Researcher: The target, a bacterial YdhG-like domain-containing protein, has this sequence: MKHKPPFADPNVEKAYAEFPEDVRDDLLTLRALIFETAHSTDRVGEIEETLKWGQPAYLTPQTKSGSTIRLGTPKQGGFAIYTHCQTTIMSDFQALFPTEFSFDGNRAVQFQPDAPLPLDGLRLLIKSALTYHLK

The starting design is an 89-residue minibinder: DLDDLLYGMRERAEALEEAAWFANDPAMLAEIRRYLREYADAAERVAAALERGGISRREERRFYREGRRLRRQYRRVAERYPEIFRRLR

Computed backbone of the complex, before any changes:
């Protein structure tokens, strides 16, 4: 069983329950990866899990170390992890992995259900977001 | 289109929220939070209109006009506090 912290905010728990069934487990895997990465990374501190624009969002208010990560379901289907488009997080990630992921500009990596998640690359993306302001 | 406008409003609201983390003066923090509220309120109105549907040409023009005003305000606050907003890059 994967480590995942309990939901502190019932509105976030509801948002996960309302995701399409075919992508919900993948989004929960990304959620767990965000908390795991924060735990294993110095100077990140506690993650605040909340909603931004109806989407689960992950912030670092204790340390102010990172930029917000959001998870959601794009209109065209599938699921995605979003970073703030004014940062260099996504463009730097794209430079490292130019052909391994599907991108929506410099704001998201997109996925389809039923494909394996490339967790090692995604840990790097998440870490870069959670430590963005430490550089 | 209005989906792109909404996305841009939400992105700038998030930028203002992160900028507030680094504000070191109460007047600066109050100004940033005021613009955050304006962006969030505008985004909520656009999102509600998109969900409702049937958006008139007049309503659509009003949303774009509001978006332009908010972008000018964002540019001005970013120029006033460049140390704070530079951290977002």
């Amino acid at each position: 069983m994967k480590h995942k912290p309990p939901f502190a905010d019932p509105n976030v728990e509801k948002a996960y329950a309302e995701f399409p069934e075919d992508v919900r487990d993948d989004l929960l895997t990304l959620r767990a990866l965000i908390f795991e990465t924060a735990h294993s990374t110095d100077r990140v501190g506690e993650i605040e899990e909340t909603l931004k624009w109806g989407q689960p969002a992950y912030l670092t208010p204790q340390t102010k170390s990172g930029s917000t990560i959001r998870l959601g379901t794009p209109k065209q289907g599938g699921f995605a992890i979003y970073t703030h488009c004014q940062t260099t997080i996504m463009s730097d990630f794209q430079a490292l992995f130019p052909t391994e992921f599907s991108f929506d500009g410099n704001r998201a990596v997109q996925f389809q259900p039923d494909a394996p998640l490339p967790l090692d690359g995604l840990r790097l993306l998440i870490k870069s977001a959670l430590t963005y302001h430490l550089k | 289109d209005l989906d792109d406008l909404l996305y841009g409003m939400r992105e700038r609201a998030e930028a203002l929220e992160e900028a507030a983390w680094f504000a070191n003066d109460p007047a600066m923090l109050a100004e940033i939070r005021r613009y955050l509220r304006e962006y969030a309120d505008a985004a909520e109105r656009v999102a509600a209109a998109l969900e409702r549907g049937g958006i008139s040409r007049r309503e659509e023009r009003r949303f774009y006009r509001e978006g332009r005003r908010l972008r000018r305000q964002y540019r001005r606050v970013a120029e006033r506090y460049p140390e704070i907003f530079r951290r977002l890059r």

Where do they meet?

Modeller: All structures and binding effects here are computed, not measured in a laboratory. The binder's first helix lies across target strands bearing Lys52, Arg70 and Arg107 and loops bearing Trp53, Lys64, Thr68 and His84. Its later residues reach the target's Gln86 and Tyr132.

Researcher: The first trial is E17W. Binder Glu17 forms a salt bridge with target Lys52. Is predicted binding increased, decreased or unchanged?

Modeller: Greatly decreased. The variant has no reliable placement on the target. Tryptophan is bulky and neutral, so losing the charge pair is a plausible cause. We keep the starting design.

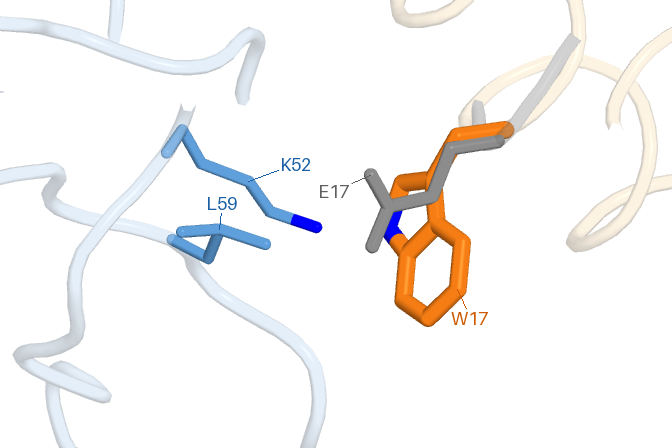
Close-up of E17W with target Lys52 and Leu59, showing the old side chain in gray, the new in orange and target residues in blue. Dashes in these pictures mark polar contacts in a single prediction; the discussion ignores those that don't recur across predictions.

Researcher: Binder Ala40, in the second helix, grazes target Trp53. Is A40F tolerated without loss of predicted affinity?

Modeller: Yes, with predicted affinity about unchanged. Phe40 rests against Trp53, but the added aromatic contact brings no clear benefit, so Ala40 stays.

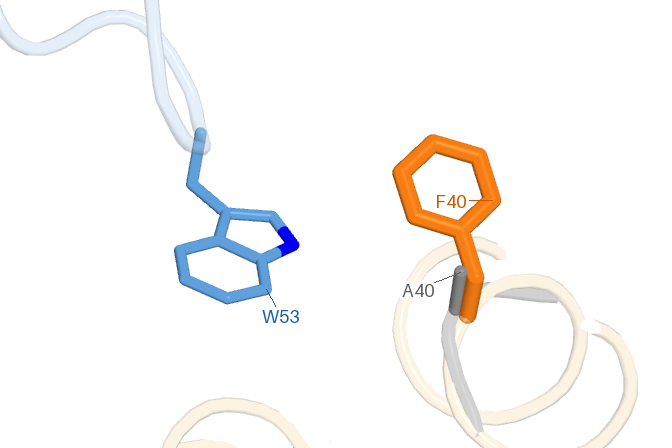
Close-up of A40F with target Trp53.

Researcher: Binder Glu14, in the first helix, hydrogen-bonds to target Trp53 and pairs with Arg70. What's the likely effect of E14I?

Modeller: Likely a large gain in binding. Ile14 nestles against the target's Trp53, Arg70 and His84, and binder Asp4 gains a salt bridge to target Arg107. Aromatic rings and an arginine's hydrocarbon stem probably suit a compact nonpolar group better than a carboxylate, which is costly to strip of water. This becomes the best design so far.

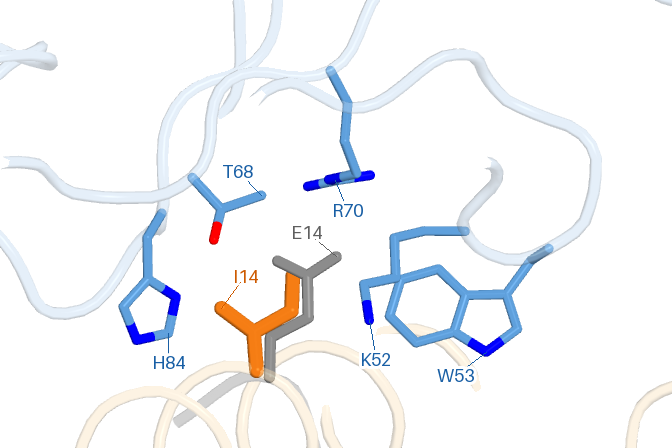
Close-up of E14I with target Lys52, Trp53, Thr68, Arg70 and His84.

Researcher: The binder's terminal Arg89 makes a backbone hydrogen bond to target Tyr132. Does R89Q favour or disfavour predicted binding?

Modeller: It does neither. Gln89 makes the same bond, as expected for a main-chain contact. The edit is not kept.

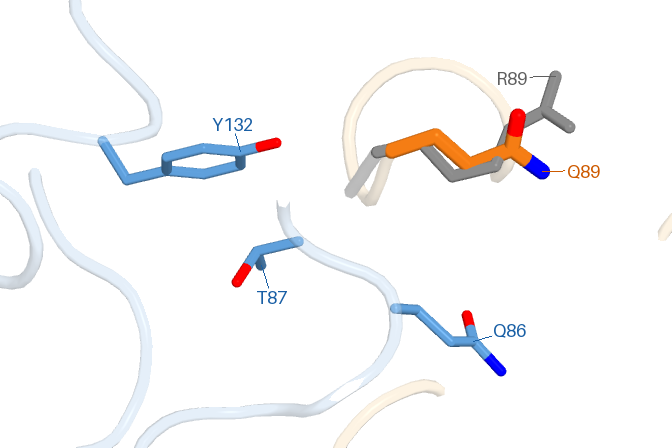
Close-up of R89Q with target Gln86, Thr87 and Tyr132.

Researcher: Binder Glu17 still pairs with target Lys52. How would you classify the effect of E17V?

Modeller: Predicted binding is greatly decreased, and the binder's position is again uncertain. Small valine fares as poorly as large tryptophan, pointing to the missing charge more than to size. Glu17 stays.

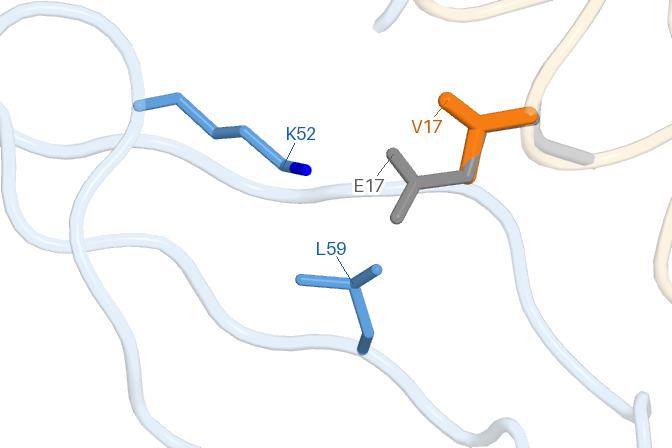
Close-up of E17V, with the variant laid onto the earlier design's pose, beside target Lys52 and Leu59.

Researcher: R89E reverses the charge of the binder residue whose backbone bonds to target Tyr132. Is it tolerated?

Modeller: Yes, with expected affinity about the same. The backbone bond survives with positive, neutral and negative side chains, so charge seems unimportant here. Arg89 remains.

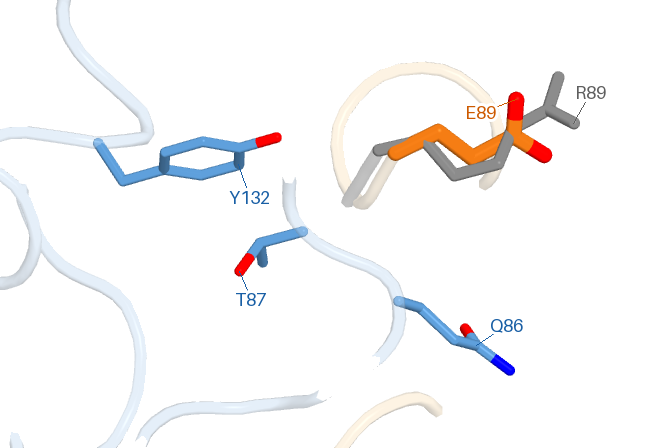
Close-up of R89E with target Gln86, Thr87 and Tyr132.

Researcher: Binder Leu36, in the second helix, has no consistent contact with the target. What's the likely effect of L36K?

Modeller: Likely a gain in binding. Lys36 has no lasting contact either. Elsewhere, binder Trp21 gains contact with target His133, while binder Glu18 loses hold of target Ser67. The effect is probably indirect, and these shifts don't establish its cause. L36K joins E14I in the best design so far.

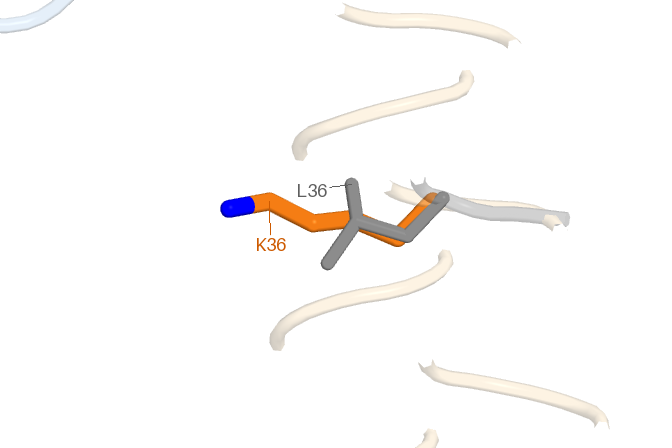
Close-up of L36K, with no target residue near enough to be drawn.

Researcher: In that design, binder Ala40 makes no regular target contact. Comment on whether A40V favours or disfavours binding.

Modeller: It is predicted to favour binding. Val40 also stays clear of the target, so contacts don't explain the gain. A modest increase in bulk may help the binder's helices fit together, though the larger phenylalanine did nothing for an earlier design. A40V is carried forward with E14I and L36K.

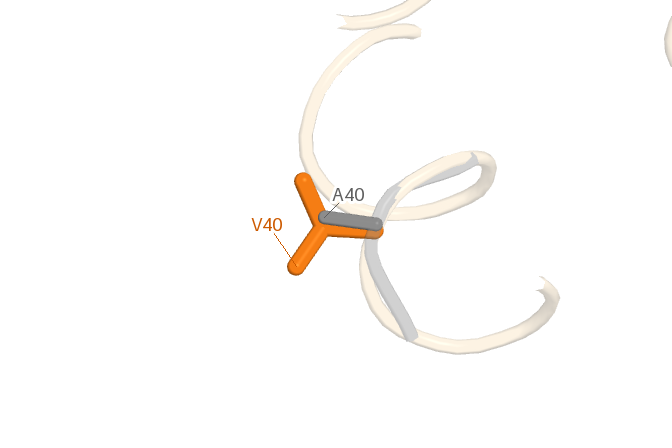
Close-up of A40V, with no target residue within drawing range.

Researcher: Binder Asp3, which began in a salt bridge with target Lys75, now only brushes it. Does D3H increase predicted binding, decrease it or leave it unchanged?

Modeller: It decreases it sharply. His3 is just as marginal a neighbour of Lys75, but farther along the helix Ala13 loses target Trp53 and Ile14 loses target Thr68. Aspartate may attract the basic surface from a distance, or stabilize the helix's positive amino end. It stays.

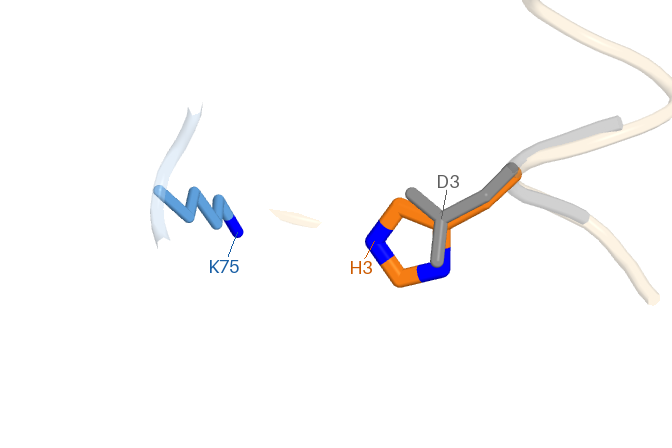
Close-up of D3H with target Lys75.

Researcher: Binder Ile14 now sits against target Trp53, Thr68 and His84. Is I14M tolerated without loss of affinity?

Modeller: No, much of the predicted affinity is lost. Met14 touches Trp53 and Arg70 but gives up Thr68 and His84. Being nonpolar is apparently not enough: branched isoleucine probably fills this spot better than a long, flexible chain. We keep Ile14.

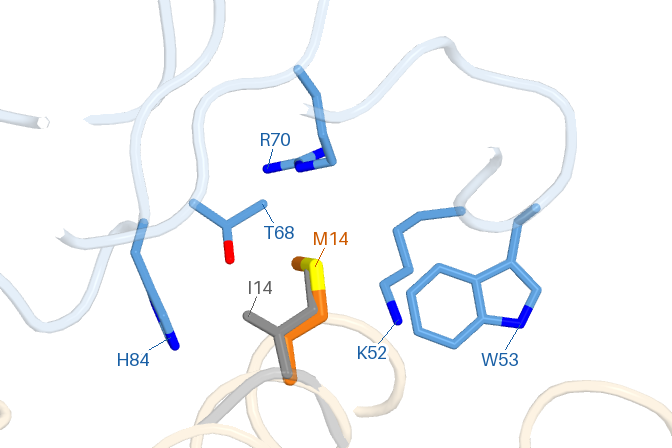
Close-up of I14M with target Lys52, Trp53, Thr68, Arg70 and His84.

Researcher: Binder Glu18, in the first helix, hydrogen-bonds to target His133 and to both the side chain and backbone of Thr68. What should we expect from E18D?

Modeller: Likely a large loss in binding. Asp18 only skims the target's Gly66, Ser67, Thr68 and His133. The charge is the same, but a side chain one carbon shorter apparently cannot reach its hydrogen-bond partners. Glu18 stays.

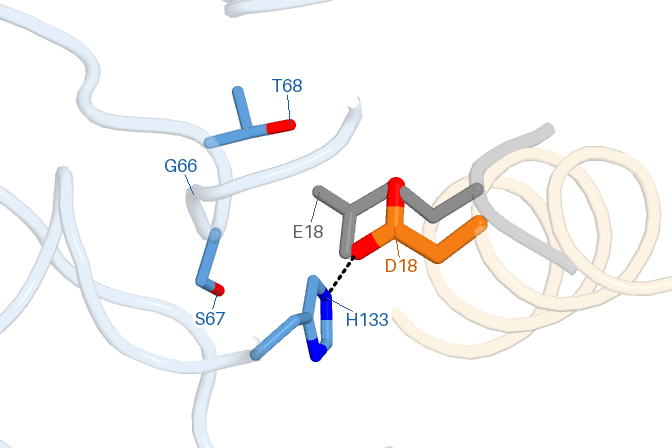
Close-up of E18D with target Gly66, Ser67, Thr68 and His133.

Researcher: Binder Glu11 pairs with target Arg70, lies against His84 and Cys85, and has hydrogen bonds with both that involve backbone atoms. Does E11P favour or disfavour binding?

Modeller: It strongly disfavours predicted binding. Of those partners, Pro11 retains only Cys85, without a hydrogen bond, and binder Asp4 loses its bridge to target Arg107. Proline lacks both the charge and a backbone NH, so it may also distort the first helix. The edit is dropped.

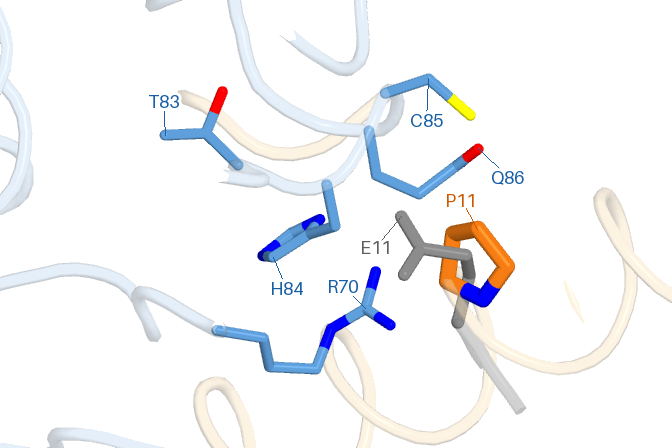
Close-up of E11P with target Arg70, Thr83, His84, Cys85 and Gln86.

Researcher: E11D shortens that same binder glutamate, the partner of target Arg70, His84 and Cys85. How do you classify its effect?

Modeller: Predicted binding is decreased, though less than with proline. Asp11 stays against His84, keeps its bond to the Cys85 backbone and adds one to target Gln86. However, the Arg70 salt bridge disappears, as does binder Tyr74's bond to Gln86. Glutamate's reach seems to matter, and it is retained.

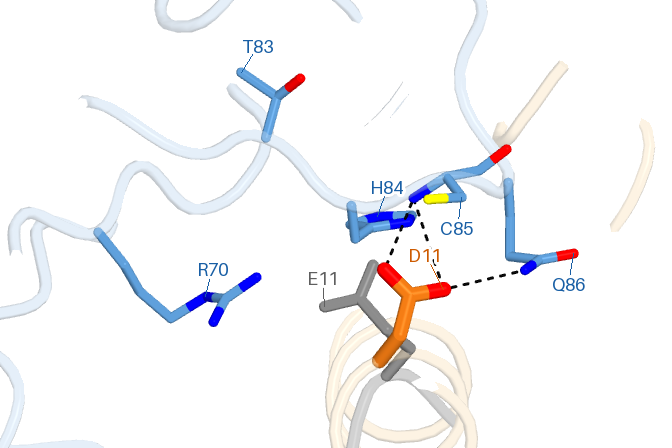
Close-up of E11D with target Arg70, Thr83, His84, Cys85 and Gln86.

Researcher: Binder Tyr74, in the third helix, hydrogen-bonds to target Gln86. Is Y74F tolerated?

Modeller: No, predicted affinity falls steeply. Phe74 hardly meets Gln86, and the binder's Ile14 and Trp21 lose target Thr68 and Leu59 respectively. Only a hydroxyl has been removed, so its bond probably helps seat the whole binder. Tyr74 stays.

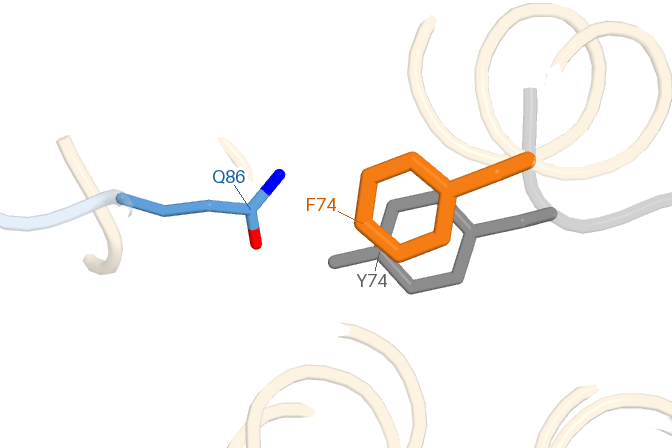
Close-up of Y74F with target Gln86.

Researcher: Binder Trp21, late in the first helix, covers target Leu59, Thr60, Pro61, Lys64 and His133, with a backbone hydrogen bond to Lys64. What's the likely effect of W21H?

Modeller: Likely a major loss in binding. His21 keeps only contact with Lys64. Its smaller, more polar ring presumably cannot cover the patch that tryptophan's fused rings span. We keep Trp21.

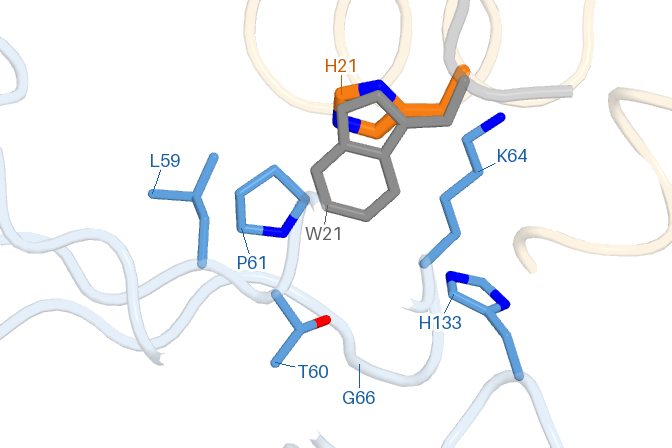
Close-up of W21H with target Leu59, Thr60, Pro61, Lys64, Gly66 and His133.

Researcher: Binder Arg12, in the first helix, has only a glancing contact with target Gln86. Does R12K help or hinder binding?

Modeller: Neither, in the prediction. Lys12 has no persistent target contact, but the charge is preserved and there was probably little to lose. The best design so far stands.

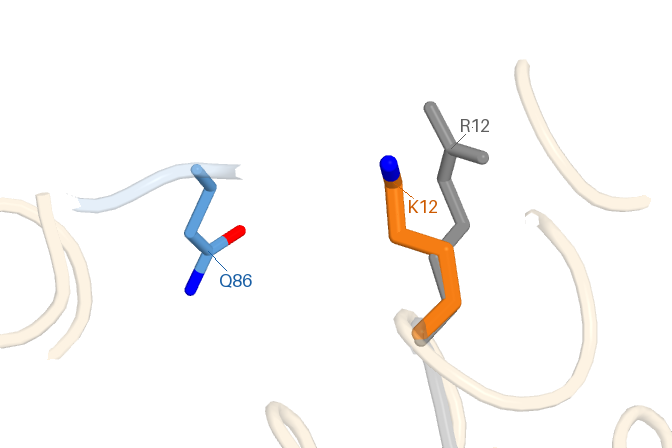
Close-up of R12K with target Gln86.

Researcher: Binder Leu88, in the fourth helix, lightly touches target Thr87, Tyr132 and His133. With L88D, is predicted binding increased, decreased or unchanged?

Modeller: Greatly decreased. Asp88 settles against Tyr132 and makes a backbone hydrogen bond to it, yet binder Arg87 loses its bond to the target's His133 backbone and Ile14 loses Thr68. Putting a charge in place of leucine may disturb how this helix sits, outweighing the local gain. Leu88 stays.

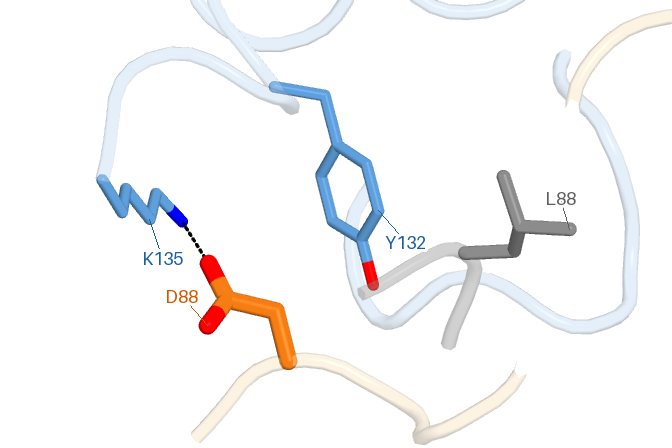
Close-up of L88D, with the old binder laid onto the new pose, beside target Tyr132 and Lys135.

Researcher: Binder Trp21 still spans target Leu59, Thr60, Pro61, Lys64 and His133. Is W21R tolerated without loss of affinity?

Modeller: No, predicted affinity drops heavily. Arg21 retains Leu59 and the backbone bond to Lys64 but loses the other contacts, and binder Glu18 lets go of target His133. Like histidine, arginine lacks the broad nonpolar face this patch seems to need, and its charge may sit badly near Lys64. The edit is not kept.

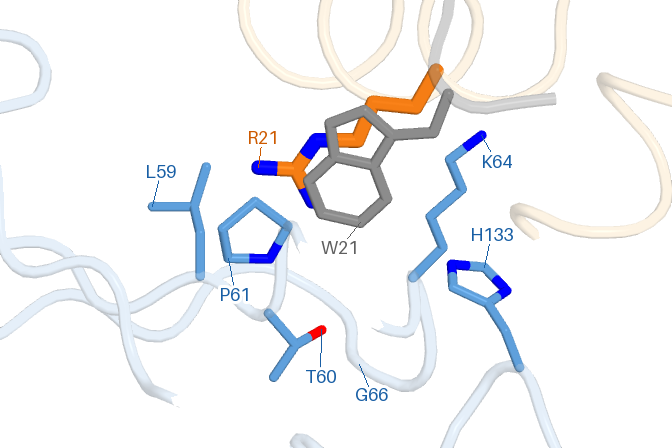
Close-up of W21R with target Leu59, Thr60, Pro61, Lys64, Gly66 and His133.

Researcher: Which design is best overall?

Modeller: The one carrying E14I, L36K and A40V. It has a confidently modelled interface and is predicted to bind far better than the start: DLDDLLYGMRERAIALEEAAWFANDPAMLAEIRRYKREYVDAAERVAAALERGGISRREERRFYREGRRLRRQYRRVAERYPEIFRRLR

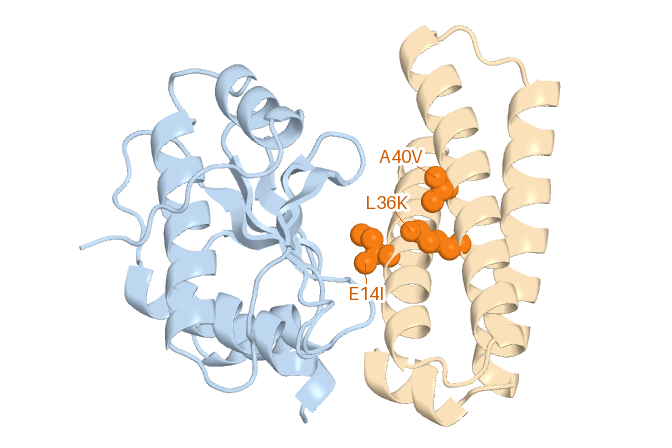
The whole final complex, with the target in pale blue, the binder in pale orange and side chains that differ from the start as orange spheres.

Researcher: What does this target want from a binder?

Modeller: The predictions favour a first helix that combines long acidic side chains with well-fitted nonpolar ones. They favour binder Glu11 for target Arg70 and the His84 loop, Glu17 for Lys52, and Glu18 for Thr68 and His133. Between these, branched Ile14 suits the target's Trp53, Thr68 and His84, while the broad ring of binder Trp21 covers the patch around Leu59 and Pro61. From the third helix, Tyr74 supplies a hydroxyl for target Gln86.

They also favour keeping binder Asp3 and Leu88 despite their faint contacts. Lys36 and Val40 seem to help indirectly, even though Lys36 ends up near the like-charged target Lys52. Binder positions 12 and 89 accept the substitutions tried.

The predictions argue against shortening Glu11 or Glu18, replacing Glu17 with a nonpolar residue, putting proline at 11 or methionine at 14, removing Tyr74's hydroxyl, or trading Trp21 for a more polar side chain.